# Designing a minibinder against CheW

The target is the chemotaxis protein CheW from Gammaproteobacteria.

Target sequence: MNCFRGSCNVTEHDAQQPSLSSAGDGESWIGFTLAGQNYAAPVARVQEVIRPQDIAPVPGAPPAMRGLMNLRGRLLPVLDGRMRLALRGGVSFDDAAVRVLVFDSDGEKTGLLVEAVGELVQIDESAVGQPPAGRATRVHDPVRGVVRNATGFTALLDVTRLCDPVAITGDSLNDAGGPP

Starting binder: QNDLIYIIRQFLEMLERWFRKLEEKRRRRDDDDDDDDDDDEDRRIRRALRNLRRFYESLQQFLRRLESFDNQ

Predicted starting complex, target first:
């Protein structure tokens, strides 16, 4: 009676370790949402995904900076994902799905407040298209490209641009009123 | 409040690290022989440095007021 072979603990057809143990880490992306739109960032640039802790606002901070968060005794700036990506409004804490993606860029940690975190996906670079035209007119825009899936588009983020201090502080956002 | 003072001090240290990164980026562009896009990027970096310095100084003044209240 060998009926239990399919329920046994073994082995040959058992690819139970998803991409975490494979050499493809730089090709894996983590999906998330902001303002009903899908985004993704390279998993290799994400240190962790956490629930928002107390984010302390800082007077006079750049518009995209929601505040500082204490993560295990270390402070990191947290960017509002809607503001950083030039979307309407700001991320609301009313939704329990809100998360902070913690990136490592140049040895500094930066948080991105997002409205929901989705699945890990593999992205084929040959399938990456140009960002939409309205989006592409922003020179420091962290969206590097888009991919199409069955349900719509996913915008791919360049984490170095996303976390770039020049972009965060140099865009006072109201350049229309700036000196000529 | 003690927590706010600590947070602001840590934030000032982060801004100091940002200053160093922006200055390094500016210095590398000064050494680059290719000038095609340098003017616009130089303006953005200088604006970022100016905004960052202004923000840093304003926050320093705010921190000093908070520390003055705590010492009473």
């Amino acid at each position: 009676m060998n009926c239990f072979r399919g329920s046994c603990n073994v082995t040959e057809h058992d690819a139970q370790q998803p991409s975490l143990s494979s050499a493809g880490d730089g090709e894996s992306w983590i999906g998330f949402t902001l303002a009903g739109q899908n985004y993704a960032a390279p998993v290799a640039r994400v240190q962790e995904v956490i629930r928002p802790q107390d984010i302390a606002p800082v007077p006079g901070a750049p518009p995209a900076m929601r505040g500082l968060m204490n993560l295990r005794g270390r402070l990191l700036p947290v960017l509002d994902g809607r503001m950083r990506l030039a979307l309407r409004g700001g991320v609301s804490f009313d939704d329990a799905a809100v998360r902070v993606l913690v990136f490592d860029s140049d040895g500094e940690k930066t948080g991105l407040l997002v409205e929901a975190v989705g699945e890990l996906v593999q992205i084929d670079e040959s399938a990456v298209g140009q960002p939409p035209a309205g989006r592409a007119t922003r020179v420091h825009d962290p969206v590097r490209g888009v991919v199409r899936n069955a349900t719509g588009f996913t915008a791919l983020l360049d984490v170095t641009r996303l976390c770039d201090p020049v972009a965060i502080t140099g865009d006072s956002l109201n350049d229309a009123g700036g000196p000529p | 409040q003690n927590d706010l003072i600590y947070i602001i001090r840590q934030f000032l240290e982060m801004l100091e690290r940002w200053f160093r990164k922006l200055e390094e980026k500016r210095r590398r562009r000064d050494d680059d022989d290719d000038d095609d896009d340098d003017d616009d990027e130089d303006r953005r970096i200088r604006r970022a440095l100016r905004n960052l310095r202004r923000f840093y100084e304003s926050l320093q003044q705010f921190l000093r007021r908070l520390e003055s209240f705590d010492n009473q």

All structures and binding effects here are computed predictions, not measurements.

1. Leu22His + Phe62Leu. In the binder's first helix, Leu22 rests on target Pro165 and Val166; Phe62, in the second, has no regular contact. With these edits, predicted affinity falls, and the starting design remains the incumbent. No reliable pose emerges, perhaps because polar histidine suits that nonpolar patch poorly.

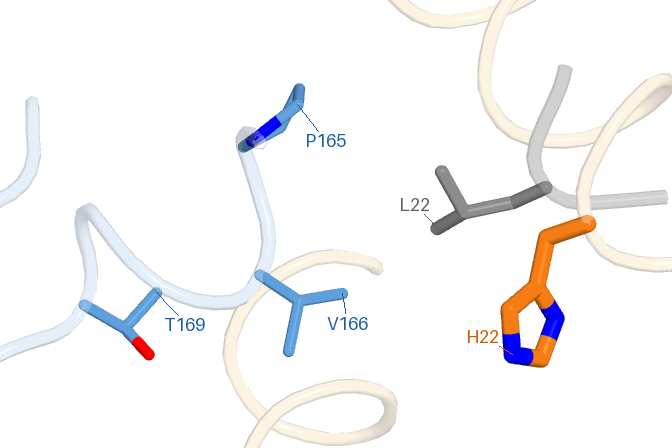
Leu22His near target Pro165, Val166 and Thr169, with the old side chain gray, the new one orange and target residues blue. In every panel, a dashed line is a polar contact in that particular model; some don't hold up in repeat predictions, and the text doesn't count them.

2. Gln10Arg + Arg17Glu + Ala48Lys. Binder Gln10 touches target Leu75, Arg17 forms a salt bridge with target Glu108, and Ala48 meets target Val166. The computed consequence is a large loss. The pose is uncertain, but Glu17 might be repelled by Glu108, and the other edits put charges beside hydrophobic residues.

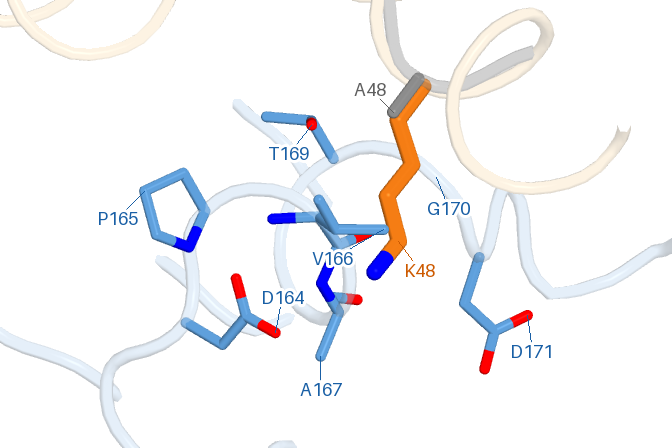
Ala48Lys, overlaid on the earlier design's pose, near target Val166 and Thr169.

3. Ile45Phe + Arg47Ser + Leu52Thr. On the binder's second helix, Ile45 grazes target Val166, Arg47 hydrogen-bonds to target Gly170's backbone, and Leu52 grazes target Thr169. Here, predicted binding gets much worse. No dependable pose results; serine may be too short for the hydrogen bond, and threonine may weaken the helix.

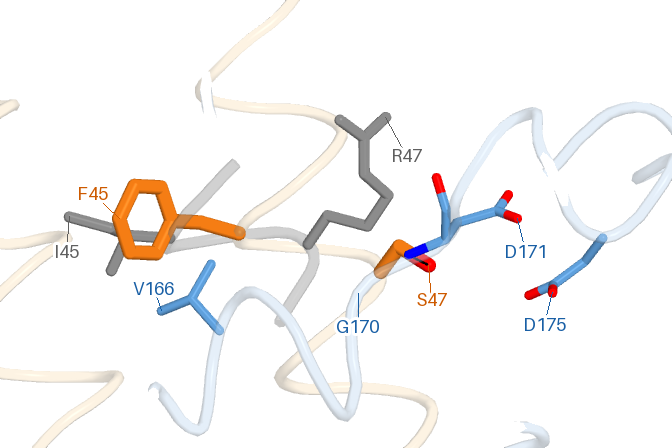
Arg47Ser and Ile45Phe near target Val166, Gly170 and Asp171.

4. Gln10Ser + Arg44Lys. Binder Gln10 lies against target Leu75, and Arg44 brushes target Val166. Variant and incumbent are expected to bind about equally. Ser10 loses its contact, while Lys44 packs against Val166 and pairs with target Asp171. These changes may cancel, or both may matter little.

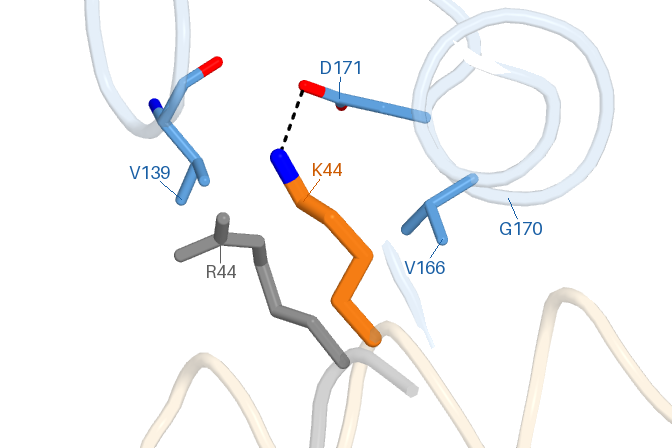
Arg44Lys near target Val166 and Asp171.

5. Tyr6Trp + Lys25His. Binder Tyr6 skims target Gly73 and Leu75, while Lys25 pairs with target Asp164. Should the binder carry both edits, its predicted affinity holds steady. Trp6 has no lasting contact and His25 only grazes target Val166, suggesting that the salt bridge is dispensable.

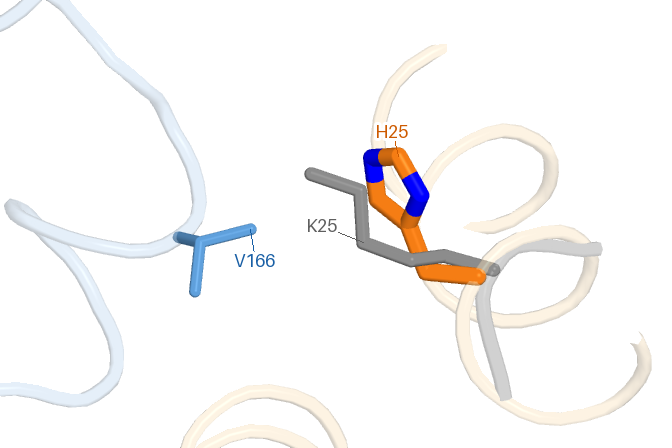
Lys25His near target Val166, with the old binder overlaid on the new pose.

6. Arg47Trp + Ala48Met + Leu52His. These binder positions meet the target's Gly170 backbone, Val166 and, lightly, Thr169, respectively. The modelled result is a large loss, with no trustworthy pose. Added bulk may crowd the target helix carrying those residues.

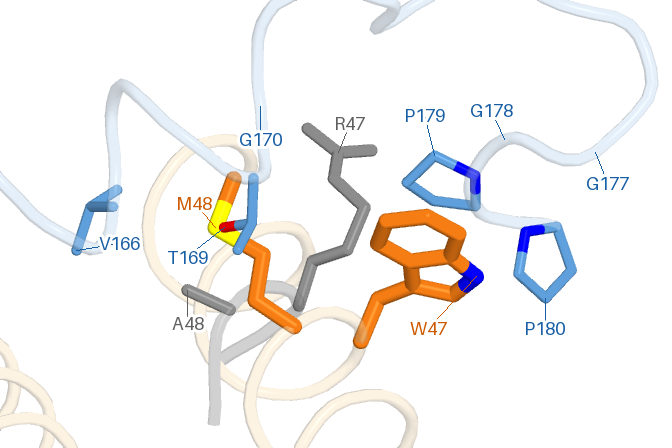
Arg47Trp and Ala48Met near target Val166, Thr169 and Gly170.

7. Met14Ile + Lys21Arg + Phe62Arg. Binder Met14 packs against target Pro77, Lys21 pairs with target Glu108, and Phe62 has no stable partner. Predicted binding gets better, and this variant becomes the incumbent. Arg21 bridges target Asp106 and Glu108 and touches Pro165, plausibly because its broad charged group can span both acids. Ile14 lightly touches target Leu68, Leu75 and Pro77, Arg62 reaches target Pro59, and binder Arg47 pairs with target Asp171. No single edit can claim the gain.

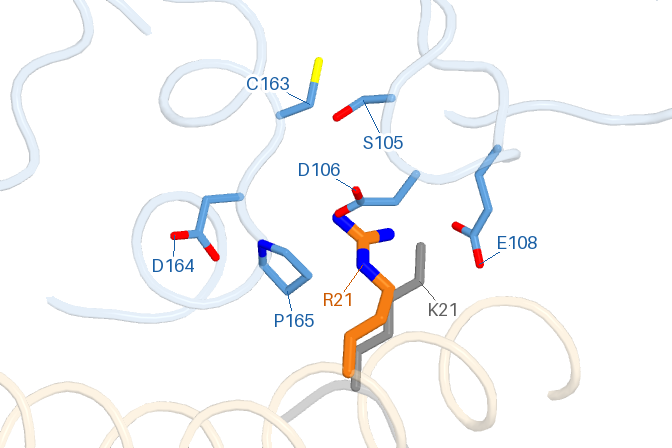
Lys21Arg near target Asp106, Glu108 and Pro165.

8. Leu52Ile + Phe55His. Binder Leu52 now rests on target Thr169, and Phe55 covers the target loop at Val58, Gly60, Ala61 and Pro62. The variant is predicted to bind tighter and replaces the incumbent. Ile52 keeps its contact, while His55 touches Gly60 and hydrogen-bonds to its backbone, which may reward a ring with a polar group. Binder Ile14 and Arg21 also settle against target Pro77 and Asp106.

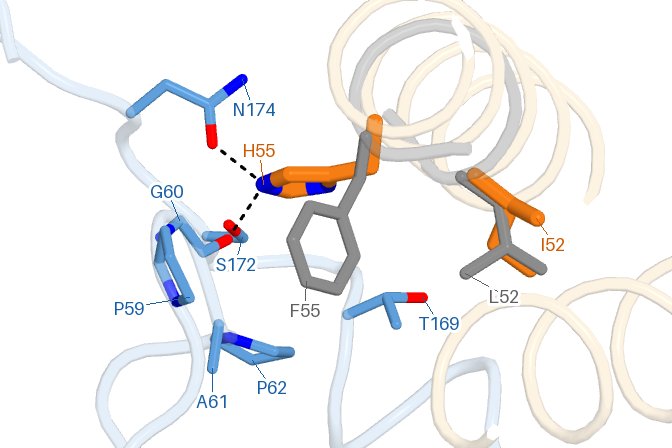
Phe55His and Leu52Ile near target Gly60, Pro62 and Thr169.

9. Ile7Met + Ile52Tyr. Binder Ile7 sits on target Ala56 and Val58, and Ile52 on target Thr169. With this pair, expected affinity drops sharply. The pose is unresolved; tyrosine may be too large, or flexible methionine may fit less snugly.

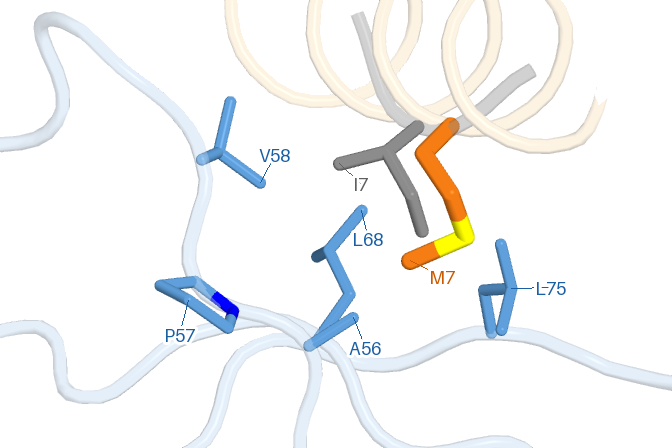
Ile7Met near target Ala56, Val58 and Leu75.

10. Trp18Leu + Arg44Ala + Ala48Leu. Binder Trp18 spans target Pro165, Ile168 and Thr169; Arg44 touches target Val139, and Ala48 target Val166. The predicted effect is a large loss. Leu18 retains only Pro165, Ala44 grazes target His140, and Leu48 still meets Val166. Binder Ile8 and Phe11 gain contacts, but Ile14, Leu22 and Lys25 lose some. Removing the broad ring and enlarging position 48 may shift how the helices sit.

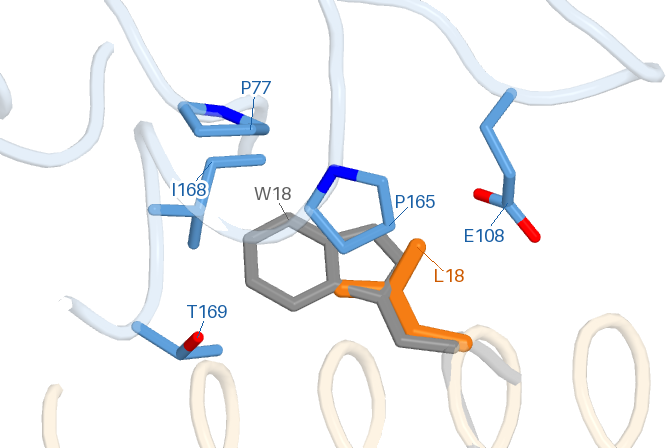
Trp18Leu near target Pro165, Ile168 and Thr169.

11. Phe11Tyr + Arg44Ala. Binder Phe11 nestles among target Val58, Met65 and Leu68, while Arg44 touches target Val139. Modelled binding stays about where it was, so the incumbent stands. Tyr11 keeps the same partners, and Ala44 brushes target His140 and Val166. Arg44Ala appears tolerable, pointing to the other edits in variant 10.

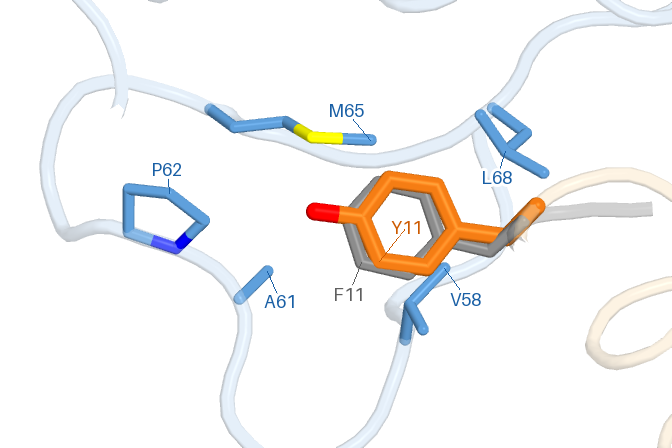
Phe11Tyr near target Val58, Met65 and Leu68.

12. Ile14Met + Arg17Leu. Binder Ile14 contacts target Pro77, and Arg17 pairs with target Glu108. The variant is expected to bind much more weakly than the incumbent. Met14 packs against target Leu68 and Pro77, but Leu17 scarcely reaches Glu108. Binder Arg21 also loses target Asp106, and Leu22 loses target Pro165. Weakened charge pairing probably contributes.

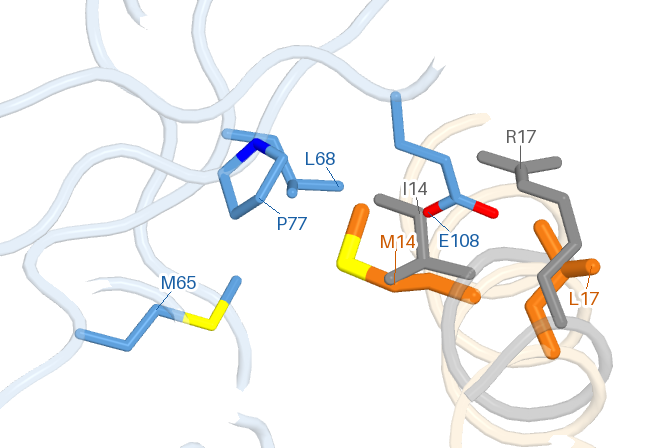
Ile14Met and Arg17Leu near target Leu68, Pro77 and Glu108.

13. Ile14Tyr + Arg17Lys. Again, the binder residues replaced face target Pro77 and Glu108. Should the binder carry these edits, predicted affinity falls steeply. Yet Lys17 keeps the salt bridge, and Tyr14 hydrogen-bonds to target Leu75's backbone and packs against Leu76 and Pro77. The contacts do not explain the loss.

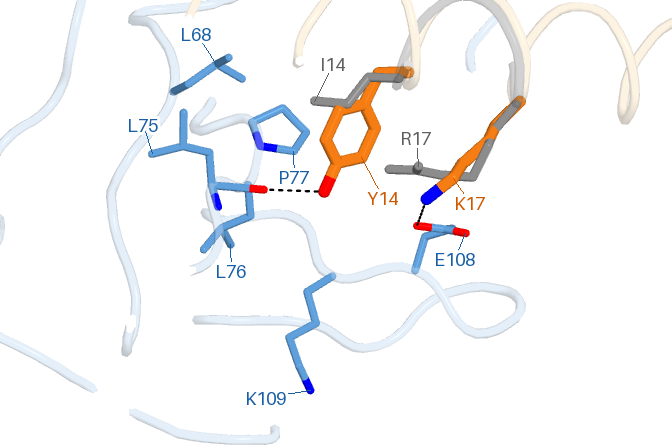
Ile14Tyr and Arg17Lys near target Leu75, Pro77 and Glu108.

14. Gln10Ala + His55Tyr. Binder Gln10 touches target Leu75, and His55 hydrogen-bonds to target Gly60's backbone. The computed consequence is a gain, and both edits enter the incumbent. Ala10 keeps Leu75; Tyr55 gives up the hydrogen bond but covers target Gly60, Ala61, Pro62 and Thr169. Binder Phe11 gains target Pro62, while Leu22 loses target Pro165. Wider ring packing and alanine's helix preference may both help.

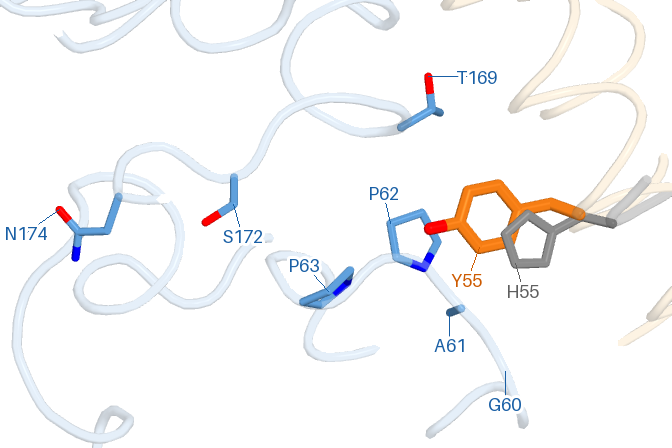
His55Tyr near target Gly60, Ala61, Pro62 and Thr169.

15. Phe11Gln + Arg17Pro. Binder Phe11 lies among target Val58, Pro62, Met65 and Leu68, and Arg17 pairs with target Glu108. Predicted binding gets far worse, without a credible pose. Glutamine likely suits the hydrophobic patch poorly, while proline removes a charge and may break the helix.

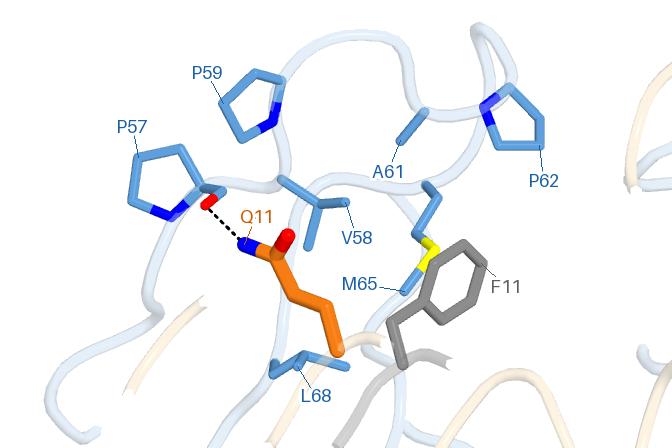
Phe11Gln near target Val58, Pro62, Met65 and Leu68.

16. Arg27Glu + Arg44Ala. Binder Arg27 has no persistent contact, and Arg44 now leans on target His140. Variant and incumbent are predicted to bind about alike. Glu27 stays clear of the target and Ala44 grazes target Val166, so both positions seem peripheral.

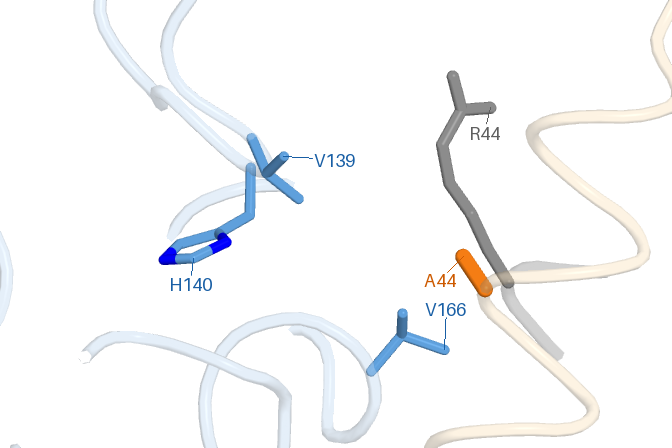
Arg44Ala near target Val139, His140 and Val166.

17. Glu13Gly + Arg44Ala + Ala48Gly. Binder Glu13 has no regular partner, Arg44 touches target His140, and Ala48 target Val166. With these edits, expected affinity holds steady. Gly13 remains unengaged, Ala44 and Gly48 make only glancing contacts, and binder Ile52 loses target Thr169. Position 48 seems to accept shrinking, whereas every variant enlarging it fares badly, albeit alongside other edits.

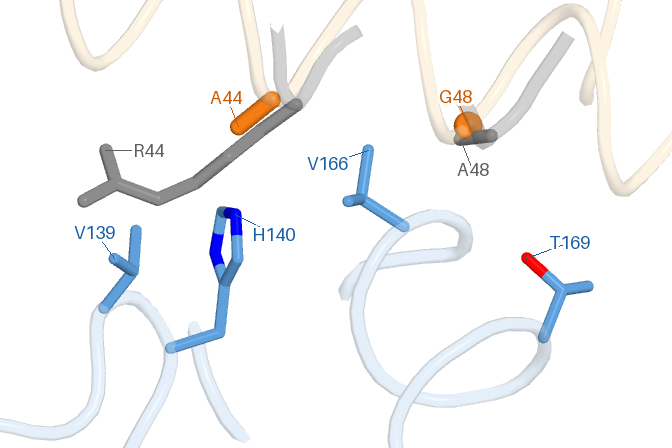
Arg44Ala and Ala48Gly near target His140, Val166 and Thr169.

18. Leu4Met + Arg26Leu + Asp35Gly. Binder Leu4 rests on target Pro59; Arg26 and the loop residue Asp35 have no steady partners. The modelled effect is no appreciable difference, and the incumbent stays. Met4 keeps Pro59 and the others remain unengaged, which probably explains the tie.

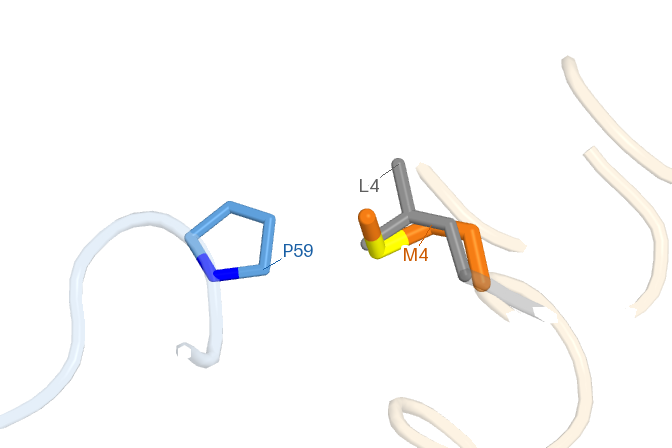
Leu4Met near target Pro59.

The best design is variant 14, carrying Gln10Ala + Met14Ile + Lys21Arg + Leu52Ile + Phe55Tyr + Phe62Arg relative to the start. It is predicted to bind far better than the starting design, and its interface is modelled with confidence.

Final binder: QNDLIYIIRAFLEILERWFRRLEEKRRRRDDDDDDDDDDDEDRRIRRALRNIRRYYESLQQRLRRLESFDNQ

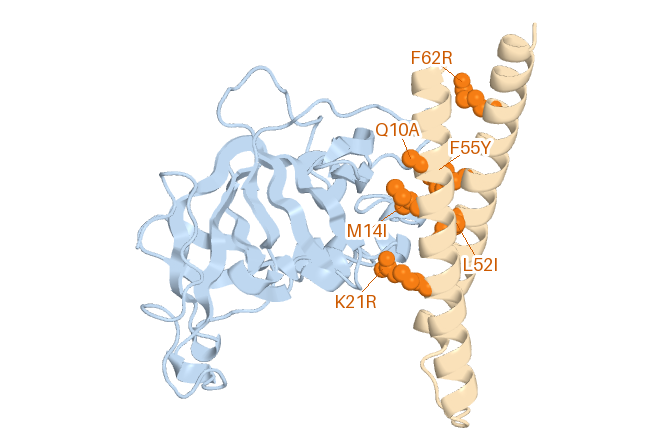
The final complex, with the target pale blue, the binder pale orange and side chains that differ from the start as orange spheres.

Against CheW, the predictions favor a hydrophobic binder face with positive charge alongside it, though grouped edits leave individual contributions uncertain. On the first helix, they favor phenylalanine or tyrosine at 11 against target Val58, Met65 and Leu68, and tryptophan at 18 against target Pro165, Ile168 and Thr169. Nonpolar side chains suit binder positions 7, 10, 14 and 22, near target Ala56, Leu75, Pro77 and Val166, respectively. Arginines at 17 and 21 complement target Glu108, with Arg21 also reaching target Asp106.

On the second helix, the predictions favor a small residue at 48 against target Val166, isoleucine at 52 against target Thr169, and tyrosine at 55 over the target's Gly60 to Pro62 loop. Binder Leu59 and Arg62 add packing against target Val58 and Pro59. Position 44 and the tested positions away from the interface appear permissive.

The changes to avoid are those accompanying predicted losses: replacing binder Arg17 or Arg47, shrinking Trp18, enlarging Ala48, putting tyrosine at 14, putting polar or aromatic residues at 52, or placing strongly polar side chains at 11 or 22.